# Nanobody design against an EthD family reductase

The target is an EthD family reductase from Hyphomicrobiales.

Target sequence: MHKLIALYNHPADIIQFRQHLEQVHLPLVSKFQNLRAMRHAFDIAGGDNSPYYALVECEFDTRDAMQAALDSPEGAAAAADVPNYAAAGVTILTYEVAAQLRCERFSGDAR

Starting nanobody, numbered sequentially: QVQLQESGGGLVQAGGSLRLSCAASGNIKRILYAGWYRQAPGKEREFVAGISHKGLILYADSVKGRFTISRDNAKNTVYLQMNSLKPEDTAVYYCAVIRSVDESSGVWILYWGQGTQVTVSS

Co-folded model of the target and the binder:
Amino acid sequence: MHKLIALYNHPADIIQFRQHLEQVHLPLVSKFQNLRAMRHAFDIAGGDNSPYYALVECEFDTRDAMQAALDSPEGAAAAADVPNYAAAGVTILTYEVAAQLRCERFSGDAR
Amino acid sequence: QVQLQESGGGLVQAGGSLRLSCAASGNIKRILYAGWYRQAPGKEREFVAGISHKGLILYADSVKGRFTISRDNAKNTVYLQMNSLKPEDTAVYYCAVIRSVDESSGVWILYWGQGTQVTVSS
């Protein structure tokens, strides 16, 4: 599993940022053929000095699947949209998931 | 730092042509995307045309067939050839560039030019 995280700096106009991201940008990203899941959040907590207001998380099966999505016409359309709402800046982080540890859930009789 | 210098704007009659240029200087490595945007009085800034580092080209529907984006990598310059201009093309035209700080998908930095006025008279 390979992930892409977009971390957005605090925008000058929060209302315009949230509306554009949800109504325009995320629909463009959802057209990626290789995208398995996408999540977003606003008002993210990172401490007193955090520059980040929002994030978008994208999941792909592999690094090659992610790169193919970014290099596609759909990926170019998403990149072309970034200047419309993210003038304050965005940081893109990508990584391969090293391990998936799951917490056990109680089934009612275990303890 | 990247600096963007736009040029080529002006006054032109409807049906005429203009060629906009956007010359990039400074730390111009790893440009991921360059594009043209425009803003008419009282309207939001809108996408016009863009070119990715892989050479994929995008146009807004309103300019397809009339405008052509191109790139000269040797001059670090992006062009917008604007043909068959209409009064509704009147706007300030802005160049934008997205650069990556390193070779992987790292920090993206967005740069804007100062804008160049295009006025198309009836």
């Amino acid at each position: 599993m390979h992930k892409l995280i977009a971390l957005y700096n605090h925008p000058a106009d929060i209302i315009q940022f949230r509306q554009h991201l949800e109504q325009v940008h995320l629909p463009l990203v959802s057209k990626f053929q290789n995208l398995r899941a996408m999540r977003h959040a606003f008002d993210i907590a990172g401490g007193d000095n955090s520059p980040y207001y929002a994030l978008v998380e994208c999941e792909f099966d592999t690094r090659d699947a992610m790169q193919a999505a970014l290099d596609s016409p759909e990926g170019a359309a998403a990149a072309a949209d970034v200047p419309n709402y993210a003038a304050a800046g965005v940081t893109i982080l990508t990584y391969e998931v090293a391990a998936q540890l799951r917490c056990e859930r109680f089934s009612g009789d275990a303890r | 730092q990247v600096q963007l210098q736009e040029s080529g704007g002006g006054l032109v009659q409807a049906g005429g042509s203009l060629r906009l240029s956007c010359a990039a200087s400074g730390n111009i490595k790893r440009i991921l995307y360059a594009g043209w945007y425009r803003q008419a009085p009282g309207k939001e800034r809108e996408f016009v045309a863009g070119i990715s580092h892989k050479g994929l080209i995008l146009y807004a529907d309103s300019v397809k067939g009339r405008f052509t984006i191109s790139r000269d990598n040797a001059k670090n310059t992006v062009y917008l050839q604007m043909n068959s201009l209409k009064p509704e093309d009147t706007a300030v035209y802005y160049c934008a560039v997205i650069r990556s700080v390193d070779e992987s998908s790292g920090v993206w930095i967005l740069y804007w030019g100062q804008g160049t006025q295009v006025t198309v008279s009836s």

All structures and binding outcomes here are computed predictions, not measurements.

## 1. L56P + L58I + S105G + G106H

The L56P + L58I + S105G + G106H variant should bind about as well as the starting design, which remains the predicted best and serves as the reference. In CDR2, P56 keeps target A76 but loses S72, while I58 adds target A77. In CDR3, G105 makes no steady contact, and H106 hydrogen-bonds to target L93 and T94. Gains and losses may cancel.

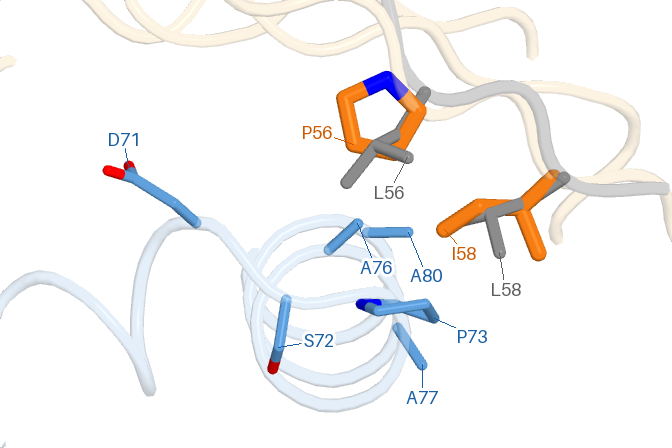
L56P + L58I near target S72, A76 and A77, with old side chains gray, new ones orange and target residues blue. These views use one predicted model apiece and draw its polar contacts as dashes; some don't hold up in repeat predictions, and the text doesn't count them.

## 2. V107I

V107I is predicted to tighten the nanobody's hold on the target, and becomes the reference. The CDR3 valine only grazes target T91 and I92, whereas the longer isoleucine packs against L93 in the same strand. This hydrophobic contact may seat the loop better, since binder G106 also gains a backbone hydrogen bond with target T94. Elsewhere, binder Y33 reaches target A79 and binder H53 hydrogen-bonds to target D71.

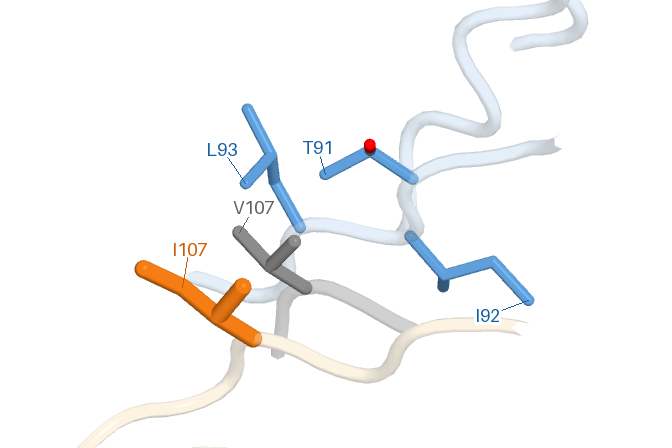
V107I beside target T91, I92 and L93, with the old binder laid onto the new pose.

## 3. K54A + L56I

For predicted binding, K54A + L56I is beneficial, and both are carried forward. In CDR2, A54 touches target D71 as the lysine did, and I56 retains target S72, P73 and A76. Binder L32 gains target L70 and binder S52 gains target A76, although the H53 hydrogen bond disappears. Compact nonpolar side chains may let the loop settle against this helical surface, but neither substitution is isolated.

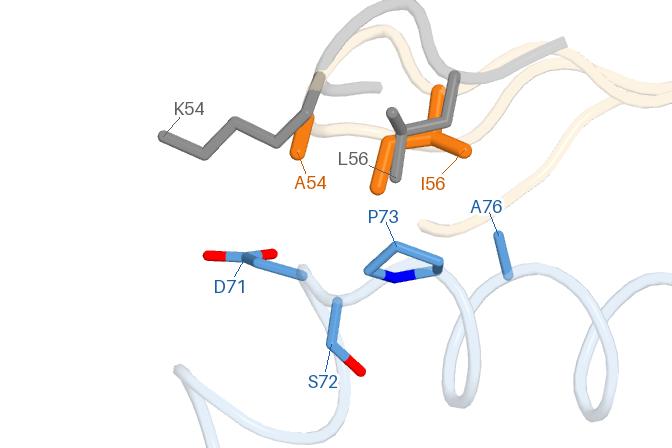
L56I + K54A against target D71, S72, P73 and A76.

## 4. L58I + I107W

With L58I + I107W, the nanobody is expected to bind less strongly, so the reference stands. I58 adds target A77 to A76, and the bulky W107 spans target T91 and L93, but binder L32 loses target L70. Extra local packing may come at the expense of fit elsewhere.

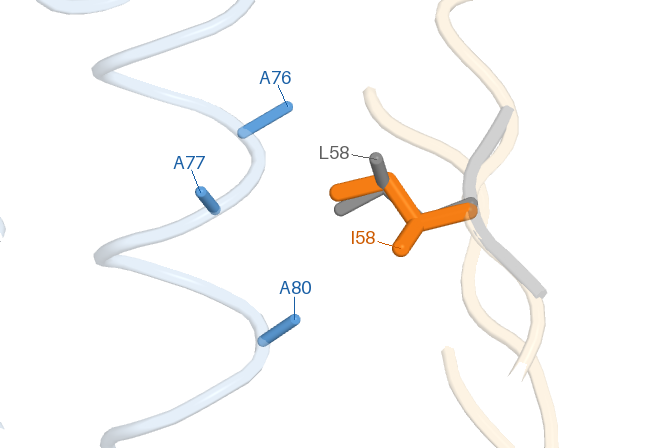
L58I beside target A76, A77 and A80.

## 5. L32V + A54P + A96T + G106D

The L32V + A54P + A96T + G106D variant should bind far less tightly than the reference, and is dropped. It has no reliably modelled complex. In the reference, binder L32, A54 and A96 touch target L70, D71 and P83 respectively, and the G106 backbone bonds to target T94. Proline could distort CDR2, or aspartate could disturb the strand pairing, but the cause is unresolved.

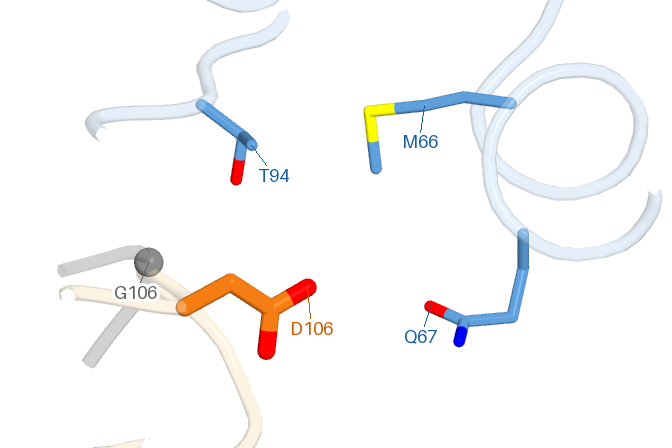
G106D with target M66, Q67 and T94.

## 6. S52K + L58M + I107Q + W108F

S52K + L58M + I107Q + W108F leaves the predicted hold much looser, with no dependable pose, and is set aside. Binder S52 and L58 normally rest on target A76, I107 on target L93, and W108 on target L70, I92 and T94. Lysine and glutamine bring charge and polarity to nonpolar partners, which may contribute.

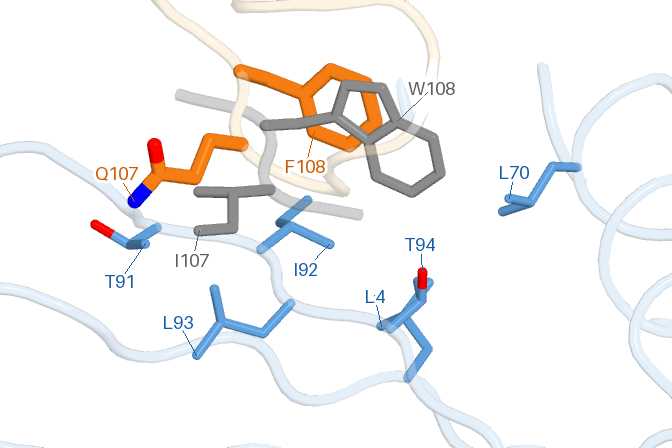
W108F + I107Q near target L70, I92, L93 and T94.

## 7. I56L + L110I

In the prediction, I56L + L110I is strongly detrimental, and the reference is kept. L56 holds target S72 and P73 but loses A76. In CDR3, I110 trades target P83 for V82 and, while still touching V90, loses the backbone hydrogen bond to it. Binder L32 and S52 also lose their contacts. Both swaps only move a side-chain branch, suggesting that shape matters as well as hydrophobicity.

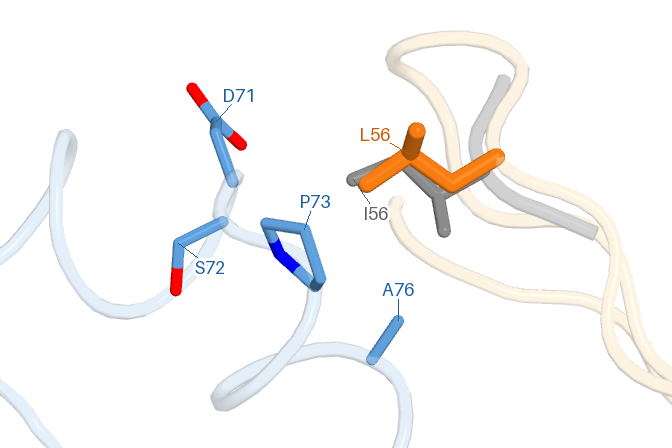
I56L against target D71, S72, P73 and A76.

## 8. Y33W + S52L + I56P + I107L

Given Y33W + S52L + I56P + I107L, the nanobody is predicted to bind far more weakly, and the variant is discarded. No trustworthy pose emerges. In the reference, binder Y33 covers target A79 and A80, S52 and I56 share target A76, and I107 meets target L93. Larger residues at 33 and 52 could crowd the helix.

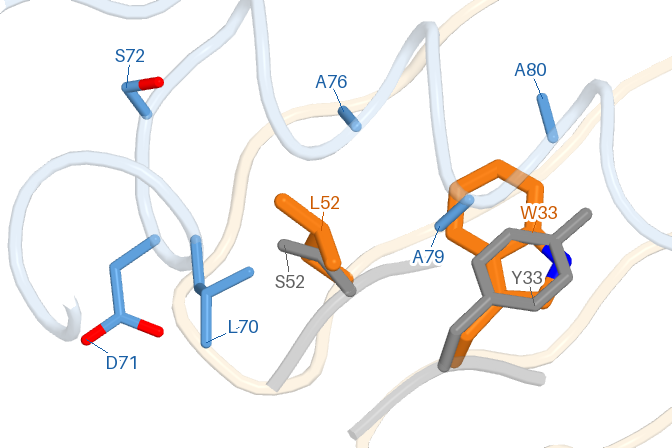
Y33W + S52L near target A76, A79 and A80.

## 9. L110F

The L110F variant should bind much less tightly than the reference, so leucine stays. L110 packs between target P83 and V90 and pairs its backbone with V90, whereas phenylalanine makes no lasting contact. Binder L32 and Y33 also lose target L70 and A79, respectively. This lone substitution suggests that the site cannot accommodate a rigid aromatic ring.

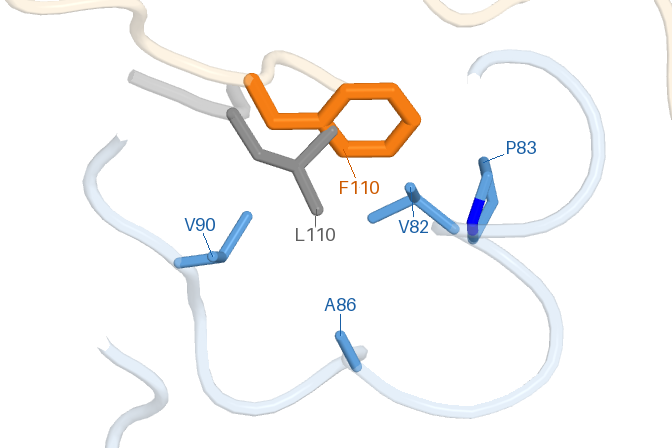
L110F among target V82, P83, A86 and V90.

## 10. S52F + I56T + L58V + A96M

S52F + I56T + L58V + A96M greatly loosens the modelled hold and is not retained. The binder cannot be placed with confidence. Three substitutions reshape the CDR2 surface over target A76, while methionine replaces the small alanine against target P83. Crowding at 52 or 96 and reduced packing at 56 or 58 are all plausible.

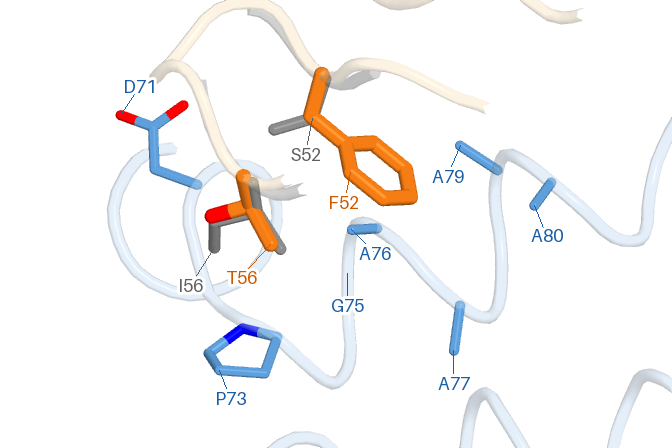
I56T + S52F near target P73, A76 and A79, with the variant laid onto the earlier design's pose.

## 11. K29A + S100R + G106N + W108M

As far as predicted binding goes, K29A + S100R + G106N + W108M is beneficial, and the variant becomes the reference. Binder positions 29 and 100 make no steady contact before or after. N106 keeps the backbone pairing with target T94 but loses a further hydrogen bond to it. M108 retains packing and backbone pairing with target I92, giving up L70 and T94.

Binder S52 loosens from target A76, and binder R30 is no longer near the like-charged target R63. Reduced repulsion might help, but that proximity also vanishes in steps 7 and 9. The contacts do not clearly explain the gain.

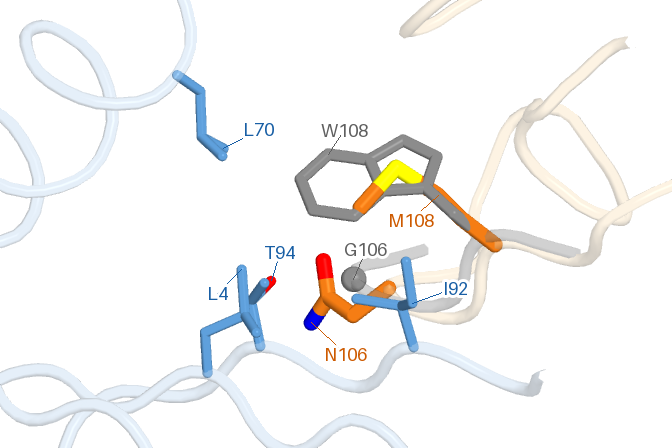
W108M + G106N near target L70, I92 and T94.

## 12. I56D + A96L + I98L + I109V

Carrying I56D + A96L + I98L + I109V, the nanobody is expected to bind far less strongly, and the reference stands. Charged D56 keeps only target P73. In CDR3, L96 still touches target P83, but L98 loses target V82 and V109 loses an already faint contact. Binder L110 shifts from target P83 to V82 and loses its backbone bond with V90, while binder W112 loses its hydrogen bond to target A87. The larger L96 may displace these neighbors.

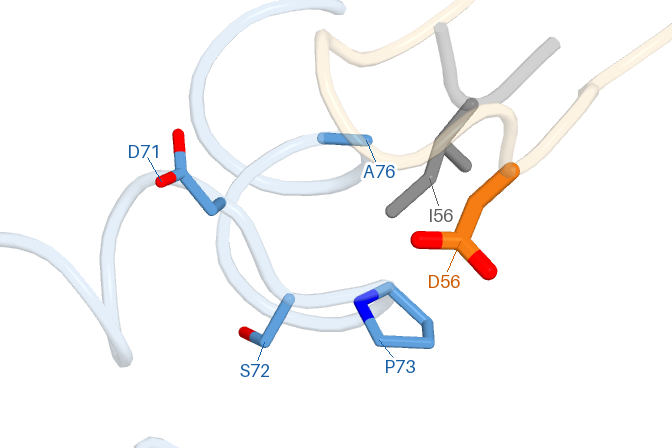
I56D beside target D71, S72, P73 and A76.

## 13. Y33N + I56P + I98F + I109L

The Y33N + I56P + I98F + I109L variant should bind far less tightly, and is dropped. Its pose is uncertain. Asparagine removes the ring covering target A79 and A80, phenylalanine enlarges the residue against target V82, and position 109 has little contact to lose. P56 appears without a net penalty in step 1, so it cannot simply be blamed.

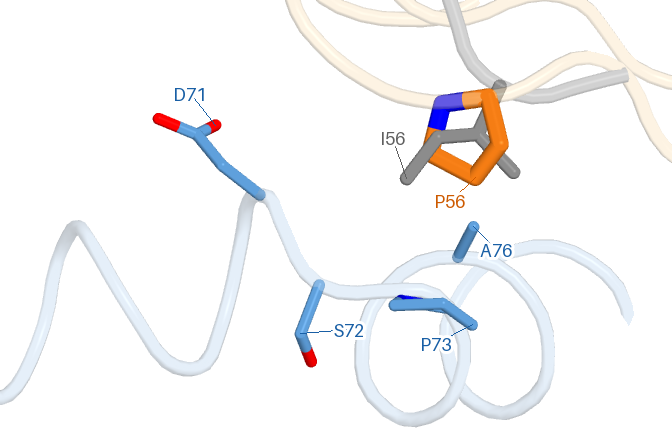
I56P against target D71, S72, P73 and A76.

## 14. S52T + L58F + I107V + L110D

S52T + L58F + I107V + L110D leaves the computed hold much looser, without a credible pose, and is set aside. Binder positions 52 and 58 face target A76, and V107 reverses step 2. Aspartate at 110 puts a charge where leucine meets the nonpolar target P83 and V90, a likely but unisolated cost.

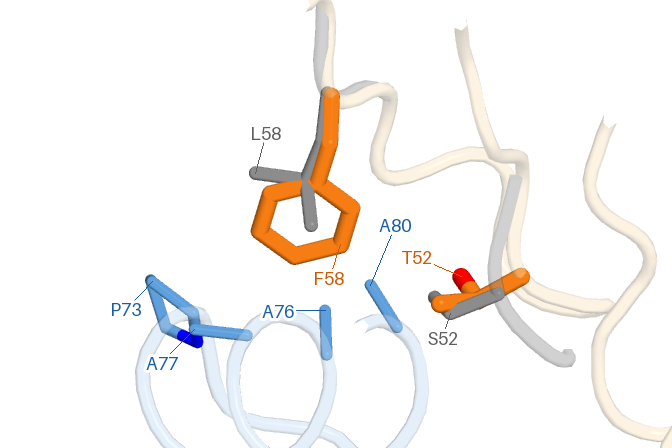
L58F + S52T near target A76, A77 and A80, with the variant laid onto the earlier design's pose.

## 15. R30S + I57T

For modelled binding, R30S + I57T is about neutral, and the reference is kept. Neither CDR1 position 30 nor CDR2 position 57 steadily touches the target before or after, which probably explains the tolerance. Binder S52 regains target A76 without evident benefit.

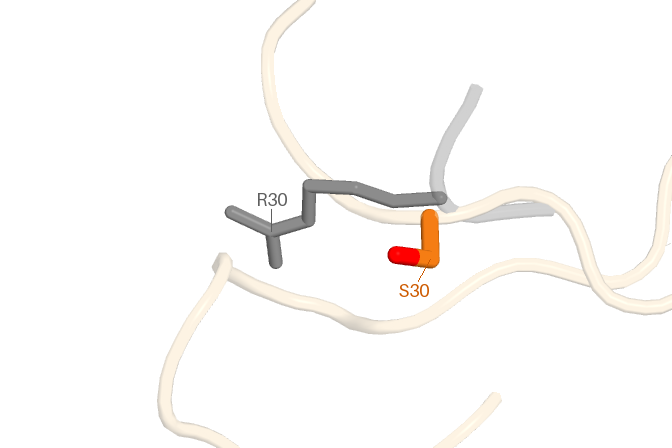
R30S, with no target residue close enough to be drawn.

## 16. R30S + D102R

With R30S + D102R, the nanobody is predicted to bind about as strongly, and neither substitution is adopted. Both positions stay clear of the target, so even the charge reversal in CDR3 appears to matter little.

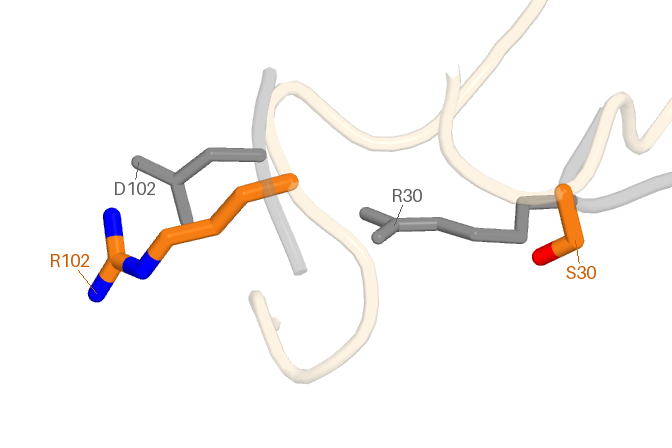
R30S + D102R, with no target residue close enough to be drawn.

## 17. Y33R + A96R + N106S + M108K

The Y33R + A96R + N106S + M108K variant should bind far less tightly, and is discarded. No convincing complex forms in the model. Binder positions 33, 96 and 108 bring positive charges to sites that face the nonpolar target A79/A80, P83 and I92, where burial would probably be costly. S106 alters the residue paired with target T94.

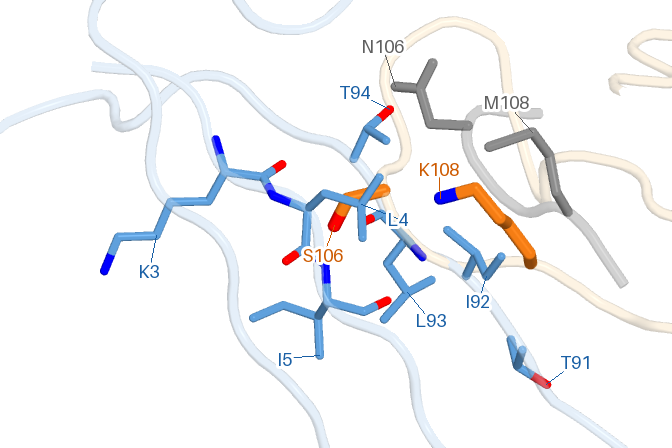
M108K + N106S near target I92, L93 and T94, with the variant laid onto the earlier design's pose.

## What the predictions favor

The best design comes from step 11 and carries K29A + K54A + L56I + S100R + G106N + V107I + W108M. It has a confidently modelled interface and is predicted to bind far better than the start.

Final sequence: QVQLQESGGGLVQAGGSLRLSCAASGNIARILYAGWYRQAPGKEREFVAGISHAGIILYADSVKGRFTISRDNAKNTVYLQMNSLKPEDTAVYYCAVIRRVDESSNIMILYWGQGTQVTVSS

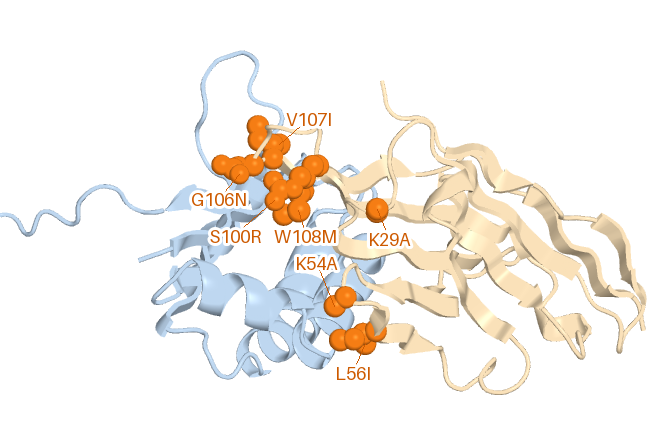
The final complex, with the target pale blue, the binder pale orange and side chains that differ from the start as orange spheres.

Along the target's strand, the predictions favor backbone pairing of binder 106, 108 and 110 with T94, I92 and V90. They favor isoleucine over valine at 107, against target L93, and leucine over phenylalanine at 110, between target P83 and V90. Methionine suffices at 108.

Over the target's helices, they favor compact, mostly nonpolar side chains: binder A54 at D71, I56 and L58 around A76, A96 at P83 and I98 at V82. Aromatic binder residues Y33, Y37, F47 and W112 cover target A79, A80, P83 and A87, with Y37 and W112 also hydrogen-bonding to the target backbone. The framework residues among these are never varied.

The predictions argue against charges facing the nonpolar patches and extra bulk at binder 52 or 96, although that evidence comes from combined substitutions. Binder positions 30, 57 and 102 appear tolerant of change.